Biochemist: Which surface of the target does this nanobody cover? The target is a GIY-YIG domain-containing protein.

Target sequence: MNYTYILRCRDGSLYTGWTNNLEKRLACHNEGKGAKYTRARRPVELAYYETFQTKEEAMRREWEIKRMTRAGKILLIEKQWKSGKK

Starting nanobody: EVQLLESGGGLVQPGGSLRLSCAASGFIFGYYPMSWVRQAPGKGPEWVSGIRGDGTTTYYADSVQGRFTISRDNSKNTLYLQMNSLRAEDTAVYYCARFWGLGGELLEEGLFRESRGQGTLVTVSS

Backbone model:
Amino acid sequence: MNYTYILRCRDGSLYTGWTNNLEKRLACHNEGKGAKYTRARRPVELAYYETFQTKEEAMRREWEIKRMTRAGKILLIEKQWKSGKK
Amino acid sequence: EVQLLESGGGLVQPGGSLRLSCAASGFIFGYYPMSWVRQAPGKGPEWVSGIRGDGTTTYYADSVQGRFTISRDNSKNTLYLQMNSLRAEDTAVYYCARFWGLGGELLEEGLFRESRGQGTLVTVSS
């Protein structure tokens, strides 16, 4: 399974990525081995994710989300919470 | 190994209160948003409440809004649910879960069972 995810950093900024192992990737970011951006802004927490069958789909979605404004990403995060209200 | 252990359930009269706890271990608790999910007999799981990893934002199903309060203490690796004004309809096994409330579509039975504790029974009966 492939994931597109958003992390919330210590300073409140949002980082978008993709992975095939969400738990390992989150640990990697918080160990300072993930990305330069998140290393400087640890700790980070998981704010959002979507699942895909292929890495190409997850990578395309990562690109789409990265083009959003901060307000757009926040709306995406909040809508996902509401869909989990079942 | 990830472990979630719910406690605090019991028998209570309508209008009463209970406080549930969930002890977490085997992962860094504050990195993950958490949820309470309940399952009444003969029904599918129902998401109840969620909370961000840092505890700053909380979310509630309409059926519990104004009656239940989710909280967490990251220094104690513990999630809480304060339940007030309980109704017969709140009768269920209550579970805490790591991934419920993120991505919605991962709420399949198998993922739910892998992402939750064993549950604590709440019975509301007159």
């Amino acid at each position: 399974m492939n994931y597109t995810y958003i992390l919330r950093c210590r300073d409140g900024s949002l980082y978008t990525g993709w992975t095939n192992n969400l738990e390992k990737r989150l640990a990697c970011h918080n160990e300072g081995k993930g990305a330069k951006y998140t290393r400087a802004r640890r700790p980070v927490e998981l704010a959002y994710y979507e699942t895909f069958q292929t890495k190409e789909e997850a990578m395309r979605r990562e690109w789409e989300i990265k083009r959003m404004t901060r307000a757009g990403k926040i709306l995406l995060i909040e809508k996902q919470w509401k869909s989990g209200k079942k | 190994e990830v472990q979630l252990l719910e406690s605090g359930g019991g028998l209570v009269q309508p209008g009463g209160s209970l406080r549930l706890s969930c002890a977490a271990s085997g992962f860094i608790f504050g990195y993950y948003p958490m949820s309470w999910v309940r399952q009444a007999p003969g029904k599918g799981p129902e998401w109840v409440s969620g909370i961000r990893g840092d505890g700053t934002t909380t979310y509630y199903a309409d059926s519990v809004q104004g009656r239940f309060t989710i909280s967490r203490d990251n220094s104690k690796n513990t999630l809480y649910l304060q339940m007030n004004s309980l109704r017969a309809e709140d009768t269920a096994v209550y579970y805490c879960a790591r991934f419920w409330g993120l991505g919605g579509e991962l709420l399949e039975e198998g993922l739910f069972r892998e992402s939750r504790g064993q549950g604590t029974l709440v019975t509301v009966s007159s």

Structural biologist: It covers a strand, E45 to Y49, and nearby helices carrying E23, L26, N30, E78 and W81. Numbering is sequential along each chain, without an antibody scheme. Every structure and every gain, loss or tie here is computed rather than measured.

Biochemist: In the first trial, is the target bound less tightly after P33F and F99M?

Structural biologist: Yes, less tightly in the prediction. In the parent sequence, meaning the best design so far, CDR1's P33 rests against target L46 and W81, and CDR3's F99 against L46. The variant cannot be placed reliably. Phenylalanine may be too large at 33, but either mutation could be responsible.

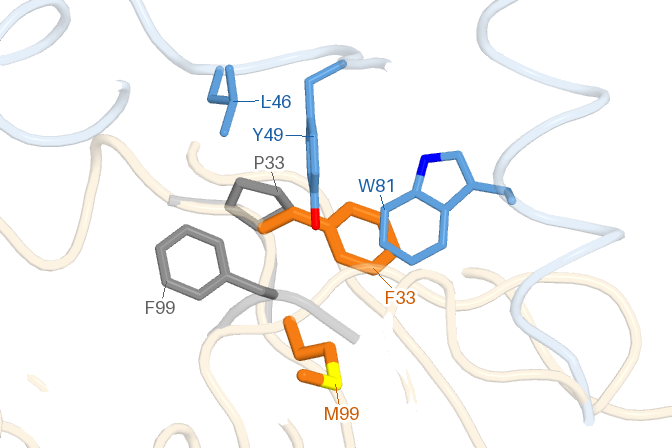
P33F and F99M are overlaid on the parent pose near target L46, Y49 and W81, with old side chains gray, new ones orange and target residues blue. The close-ups each come from a single predicted structure, whose polar contacts are dashed; the description keeps to bonds found in a majority of the models.

Biochemist: Would you expect G50S with G53H to loosen the hold?

Structural biologist: Yes, the predicted hold loosens greatly. In the parent's CDR2, G50 grazes target W81 and the G53 backbone hydrogen-bonds to target E45. No dependable pose emerges for the variant, so a lack of room for side chains is only an inference.

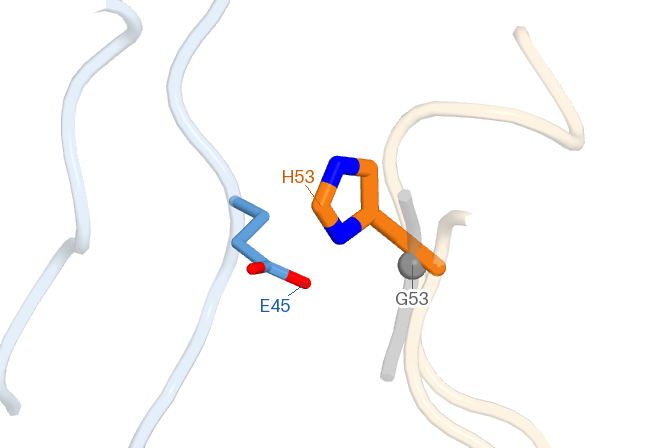
G53H is shown beside target E45.

Biochemist: Imagine a version differing only by G101P and L102F. How does its affinity compare?

Structural biologist: Its computed affinity is lower. Both CDR3 residues originally make only glancing contacts. F102 now leans on target Q80 and P101 brushes target Y49 instead of W81, but binder Y59 loses its hydrogen bond and packing with target E78, which may outweigh the gain.

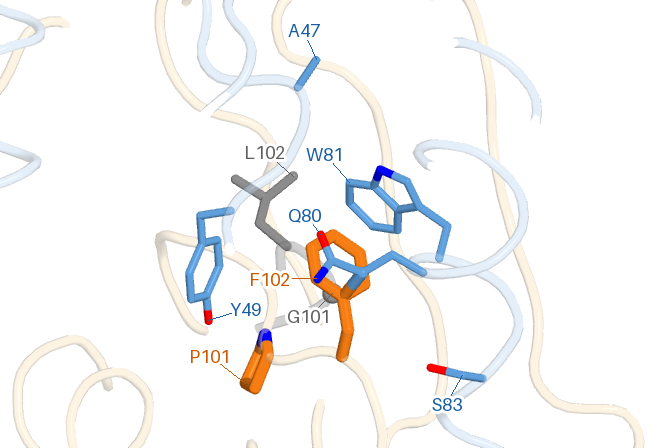
G101P and L102F appear near target A47, Y49, Q80, W81 and S83, with the parent overlaid on the new pose.

Biochemist: Do R98K and G103I leave affinity intact?

Structural biologist: No, predicted affinity drops. In CDR3, lysine keeps arginine's salt bridge to target E23, and I103 just reaches target S83, where glycine had no steady partner. These contacts don't explain the loss.

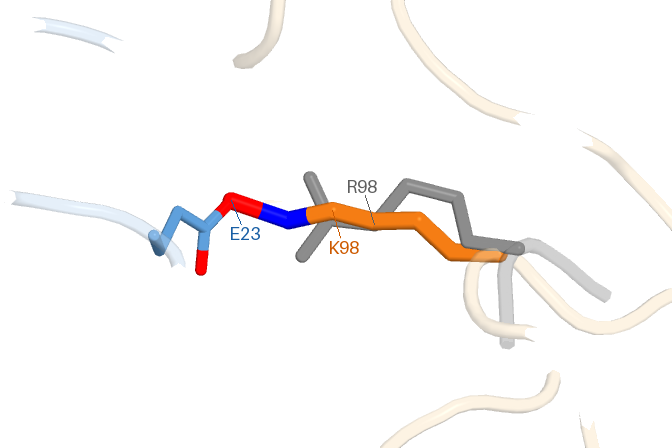
R98K is shown with target E23.

Biochemist: With Y32R and G50D, would the binder hold on more firmly?

Structural biologist: No, it is predicted to hold far less firmly, and its placement is uncertain. CDR1's Y32 normally lies against target L26, and CDR2's G50 beside target W81. Both mutations put charges next to hydrophobic side chains, which is plausibly costly.

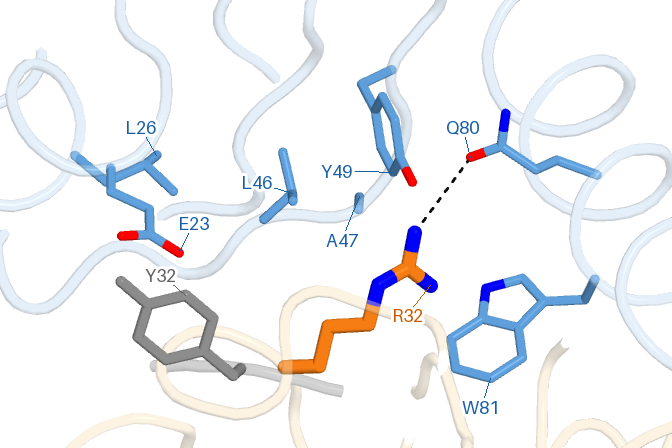
Y32R is shown with target residues including E23, L26 and L46.

Biochemist: Is I51V with D54N a gain-of-affinity pair?

Structural biologist: Yes, modelled affinity improves, and both CDR2 mutations enter the parent sequence. N54 keeps the backbone hydrogen bond to target E45 while removing a negative charge beside it, and binder R52 now settles against E45. Position 51 skims target W81 either way. Relief of repulsion seems the likelier cause, though the pair isn't separated.

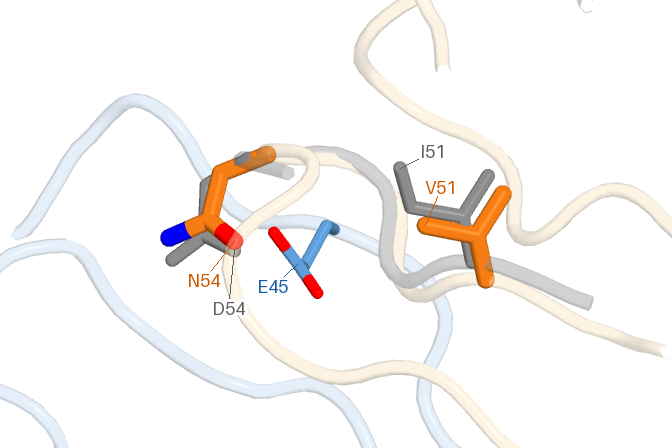
D54N and I51V are shown with target E45.

Biochemist: Is the target bound less tightly after F99G and L111K?

Structural biologist: No, more tightly by prediction, so both CDR3 mutations carry forward. F99 had rested on target L46 and Y49, whereas glycine only grazes W81. Neither residue at 111 has a steady contact. The pose shifts: binder W100 gains packing on target L46, framework W47 meets target G84, and binder D62 forms a salt bridge with target K85. Binder R52 and L102 lose their packing on target E45 and Q80, respectively. Removing the phenyl ring may let W100 seat better.

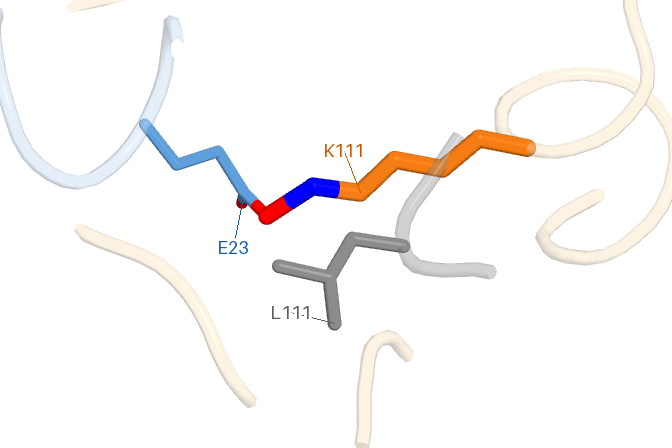
L111K appears with target E23, with the parent overlaid on the new pose.

Biochemist: Would you expect Y59V and G99M to loosen the hold?

Structural biologist: Yes, the computed hold is much looser, and the pose is different. In CDR2, valine still meets target W81 but loses tyrosine's hydrogen bond and packing with E78. M99 finds no steady partner, so it may add bulk for no return.

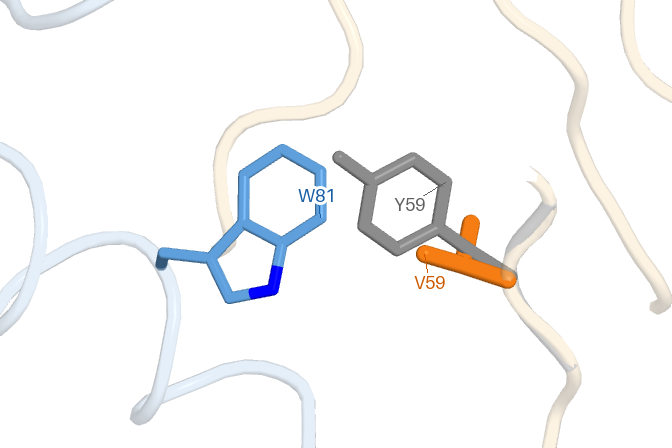
Y59V appears beside target W81, with the parent overlaid on the new pose.

Biochemist: Picture the parent sequence with only N54D and W100L. How does that compare?

Structural biologist: Predicted affinity is far lower, with no trustworthy pose. The parent's W100, in CDR3, spans target L46, A47, Y48, Y49, Q80 and W81. Leucine probably cannot cover that surface, while D54 restores the negative charge near target E45.

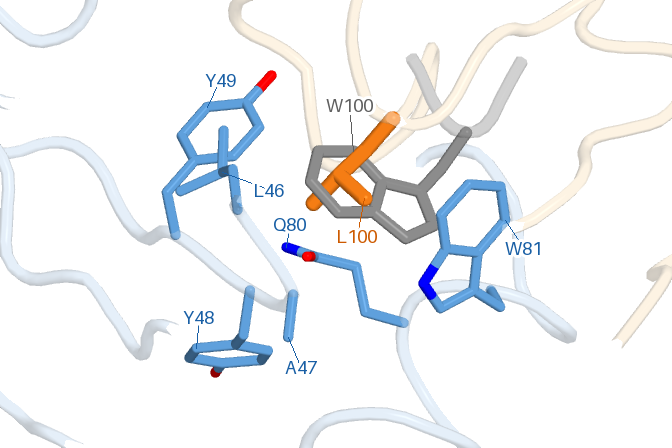
W100L is shown among target L46, A47, Y48, Y49, Q80 and W81.

Biochemist: Does W100L paired with K111E leave affinity intact?

Structural biologist: No, modelled affinity falls sharply. L100 loses target L46 and A47 while keeping tryptophan's other partners. E111 gains a hydrogen bond and packing with target Y3, but binder Y32, W47 and D62 lose their respective contacts with target L46, G84 and K85. This suggests the large ring matters, although the charge reversal may contribute.

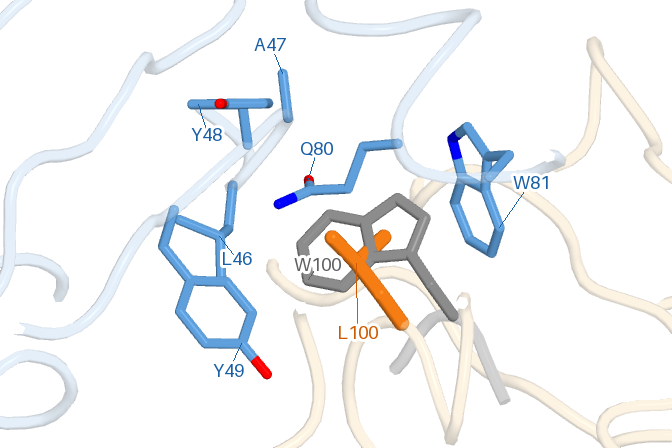
W100L is drawn against target L46 through Y49, Q80 and W81.

Biochemist: With I28T and E105G, would the binder hold on more firmly?

Structural biologist: Yes, more firmly in the prediction, and both join the parent sequence. Position 28 in CDR1 has no steady contact before or after. E105 in CDR3 had none either, but G105 makes a backbone hydrogen bond to target Y49. Glycine's flexibility may let the loop approach, though I28T could also help.

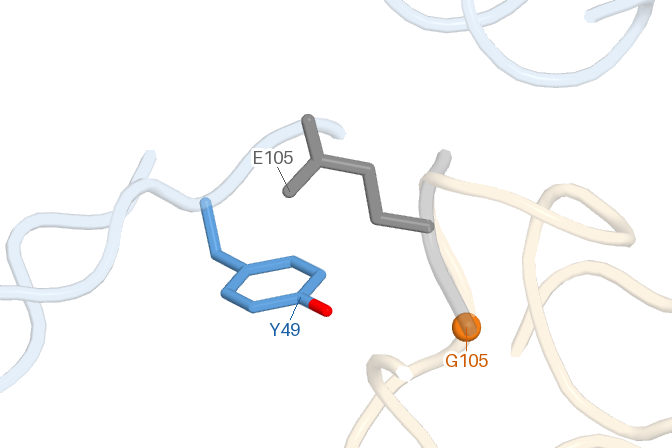
E105G appears beside target Y49, with the parent overlaid on the new pose.

Biochemist: Do P33V and W100F bring a gain in affinity?

Structural biologist: No, they greatly reduce predicted affinity. Both positions lose target L46 while keeping their other partners. The pose shifts, bringing binder Y31 onto target A27 and binder Y32 onto target E23, but breaking binder N54's backbone bond to target E45. Staying hydrophobic is apparently not enough without the shape to cover L46.

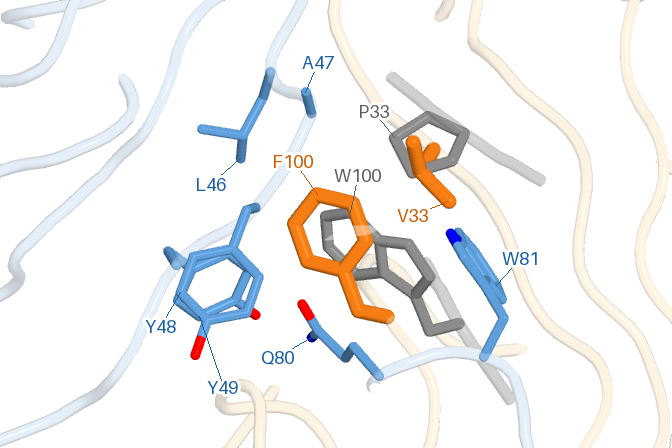
W100F and P33V are shown with target L46 through Y49, Q80 and W81.

Biochemist: Is the target bound less tightly after Y31N and Y59M?

Structural biologist: Yes, far less tightly as computed, and no reliable pose results. CDR1's Y31 normally lies against target L26 and N30 and shares a backbone-to-backbone hydrogen bond with L46. Asparagine could keep that bond but offers less surface, and methionine lacks the hydroxyl that Y59 offers target E78. Either loss could matter.

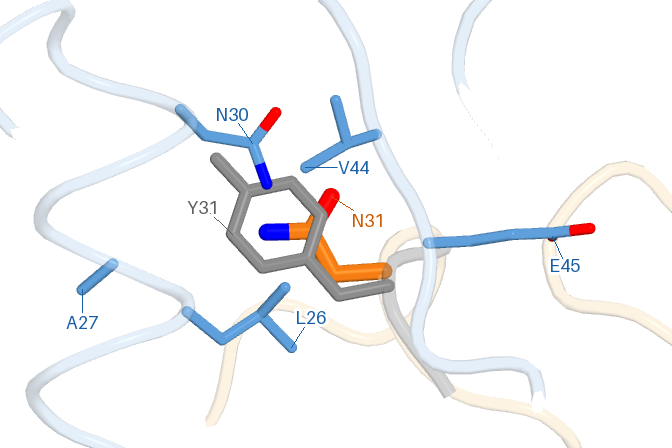
Y31N is shown near target L26, A27, N30, V44 and E45.

Biochemist: Would you expect V51L and L107M to loosen the hold?

Structural biologist: No, the predicted hold is about the same, and the parent sequence stays. Position 51 still skims target W81, CDR3's 107 loses a faint contact with target Y49, and binder R52 gains packing on target E45. Both mutated positions seem peripheral enough to tolerate conservative swaps.

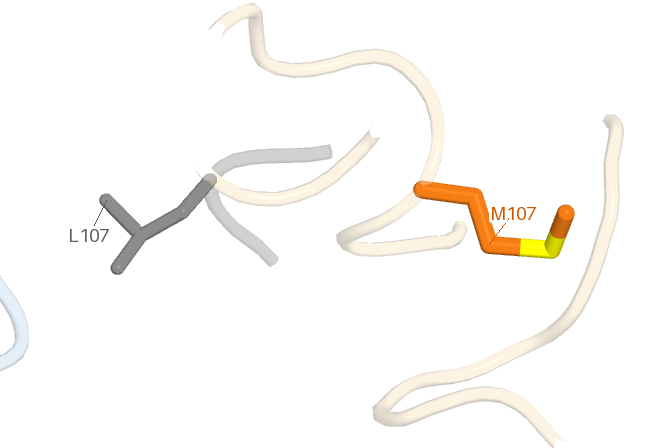
L107M appears with the parent overlaid on the new pose and no target residue close enough to draw.

Biochemist: Imagine changing only R52E and G99Y. How does affinity compare?

Structural biologist: It is predicted to be lower. CDR2's R52 forms a salt bridge with target E45 but sits near the positive target R8. Glutamate pairs with R8 and sits near E45, trading one repulsion for another. E52 also meets target W81, and Y99 covers target L46 and Y49, but the pose shifts and binder Y59 loses target E78, possibly outweighing those additions.

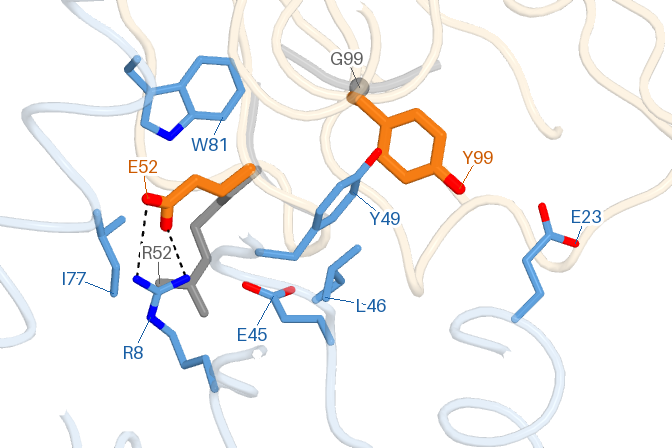
R52E and G99Y are shown with target residues including R8, E45, L46, Y49 and W81.

Biochemist: Do P33A and N54D leave affinity intact?

Structural biologist: No, computed affinity drops steeply, and the variant has no convincing pose. Alanine probably supplies less of proline's contact with target L46 and W81, while aspartate again puts an acid by target E45. Their shares can't be separated.

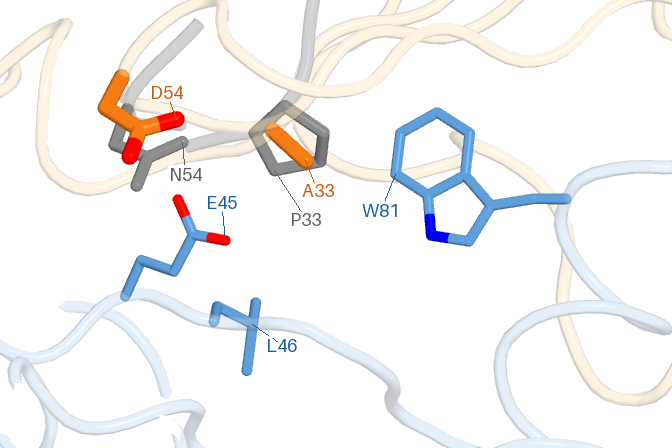
P33A and N54D are shown with target E45, L46 and W81.

Biochemist: Which design ranks best overall?

Structural biologist: The one carrying I28T, I51V, D54N, F99G, E105G and L111K. It is predicted to bind far better than the start, with a confidently modelled interface.

Its sequence: EVQLLESGGGLVQPGGSLRLSCAASGFTFGYYPMSWVRQAPGKGPEWVSGVRGNGTTTYYADSVQGRFTISRDNSKNTLYLQMNSLRAEDTAVYYCARGWGLGGGLLEEGKFRESRGQGTLVTVSS

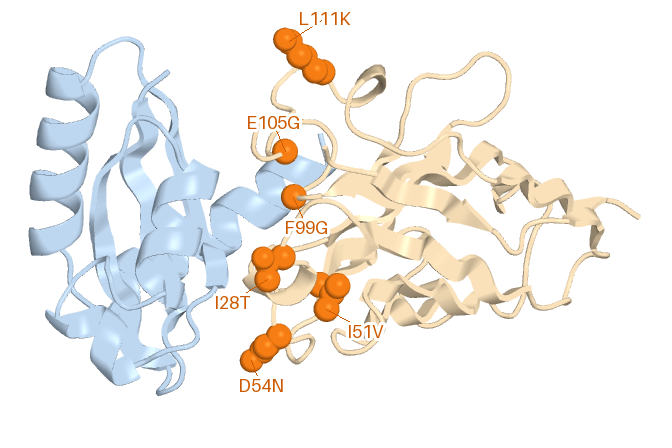
The whole complex shows the target in pale blue and the binder in pale orange, with side chains that differ from the start as orange spheres.

Biochemist: What does this target want from a binder?

Structural biologist: The predictions favor tryptophan at binder position 100 and proline at 33, both covering target L46 and W81. Around them, binder Y31 and Y32 lie on target L26, framework W47 on target W81 and K85, binder Y59 hydrogen-bonds to target E78, and binder R98 pairs with target E23. The binder's backbone grips the target strand: Y31 to L46, G53 and a neutral N54 to E45, and G104 and G105 to Y49.

They also favor keeping glycine at binder positions 50, 53 and 99, and avoiding acids at 52 and 54, charges at 32 and 50, and smaller replacements for the aromatics at 31, 59 and 100. Because the mutations come in pairs, each single-position preference remains an inference.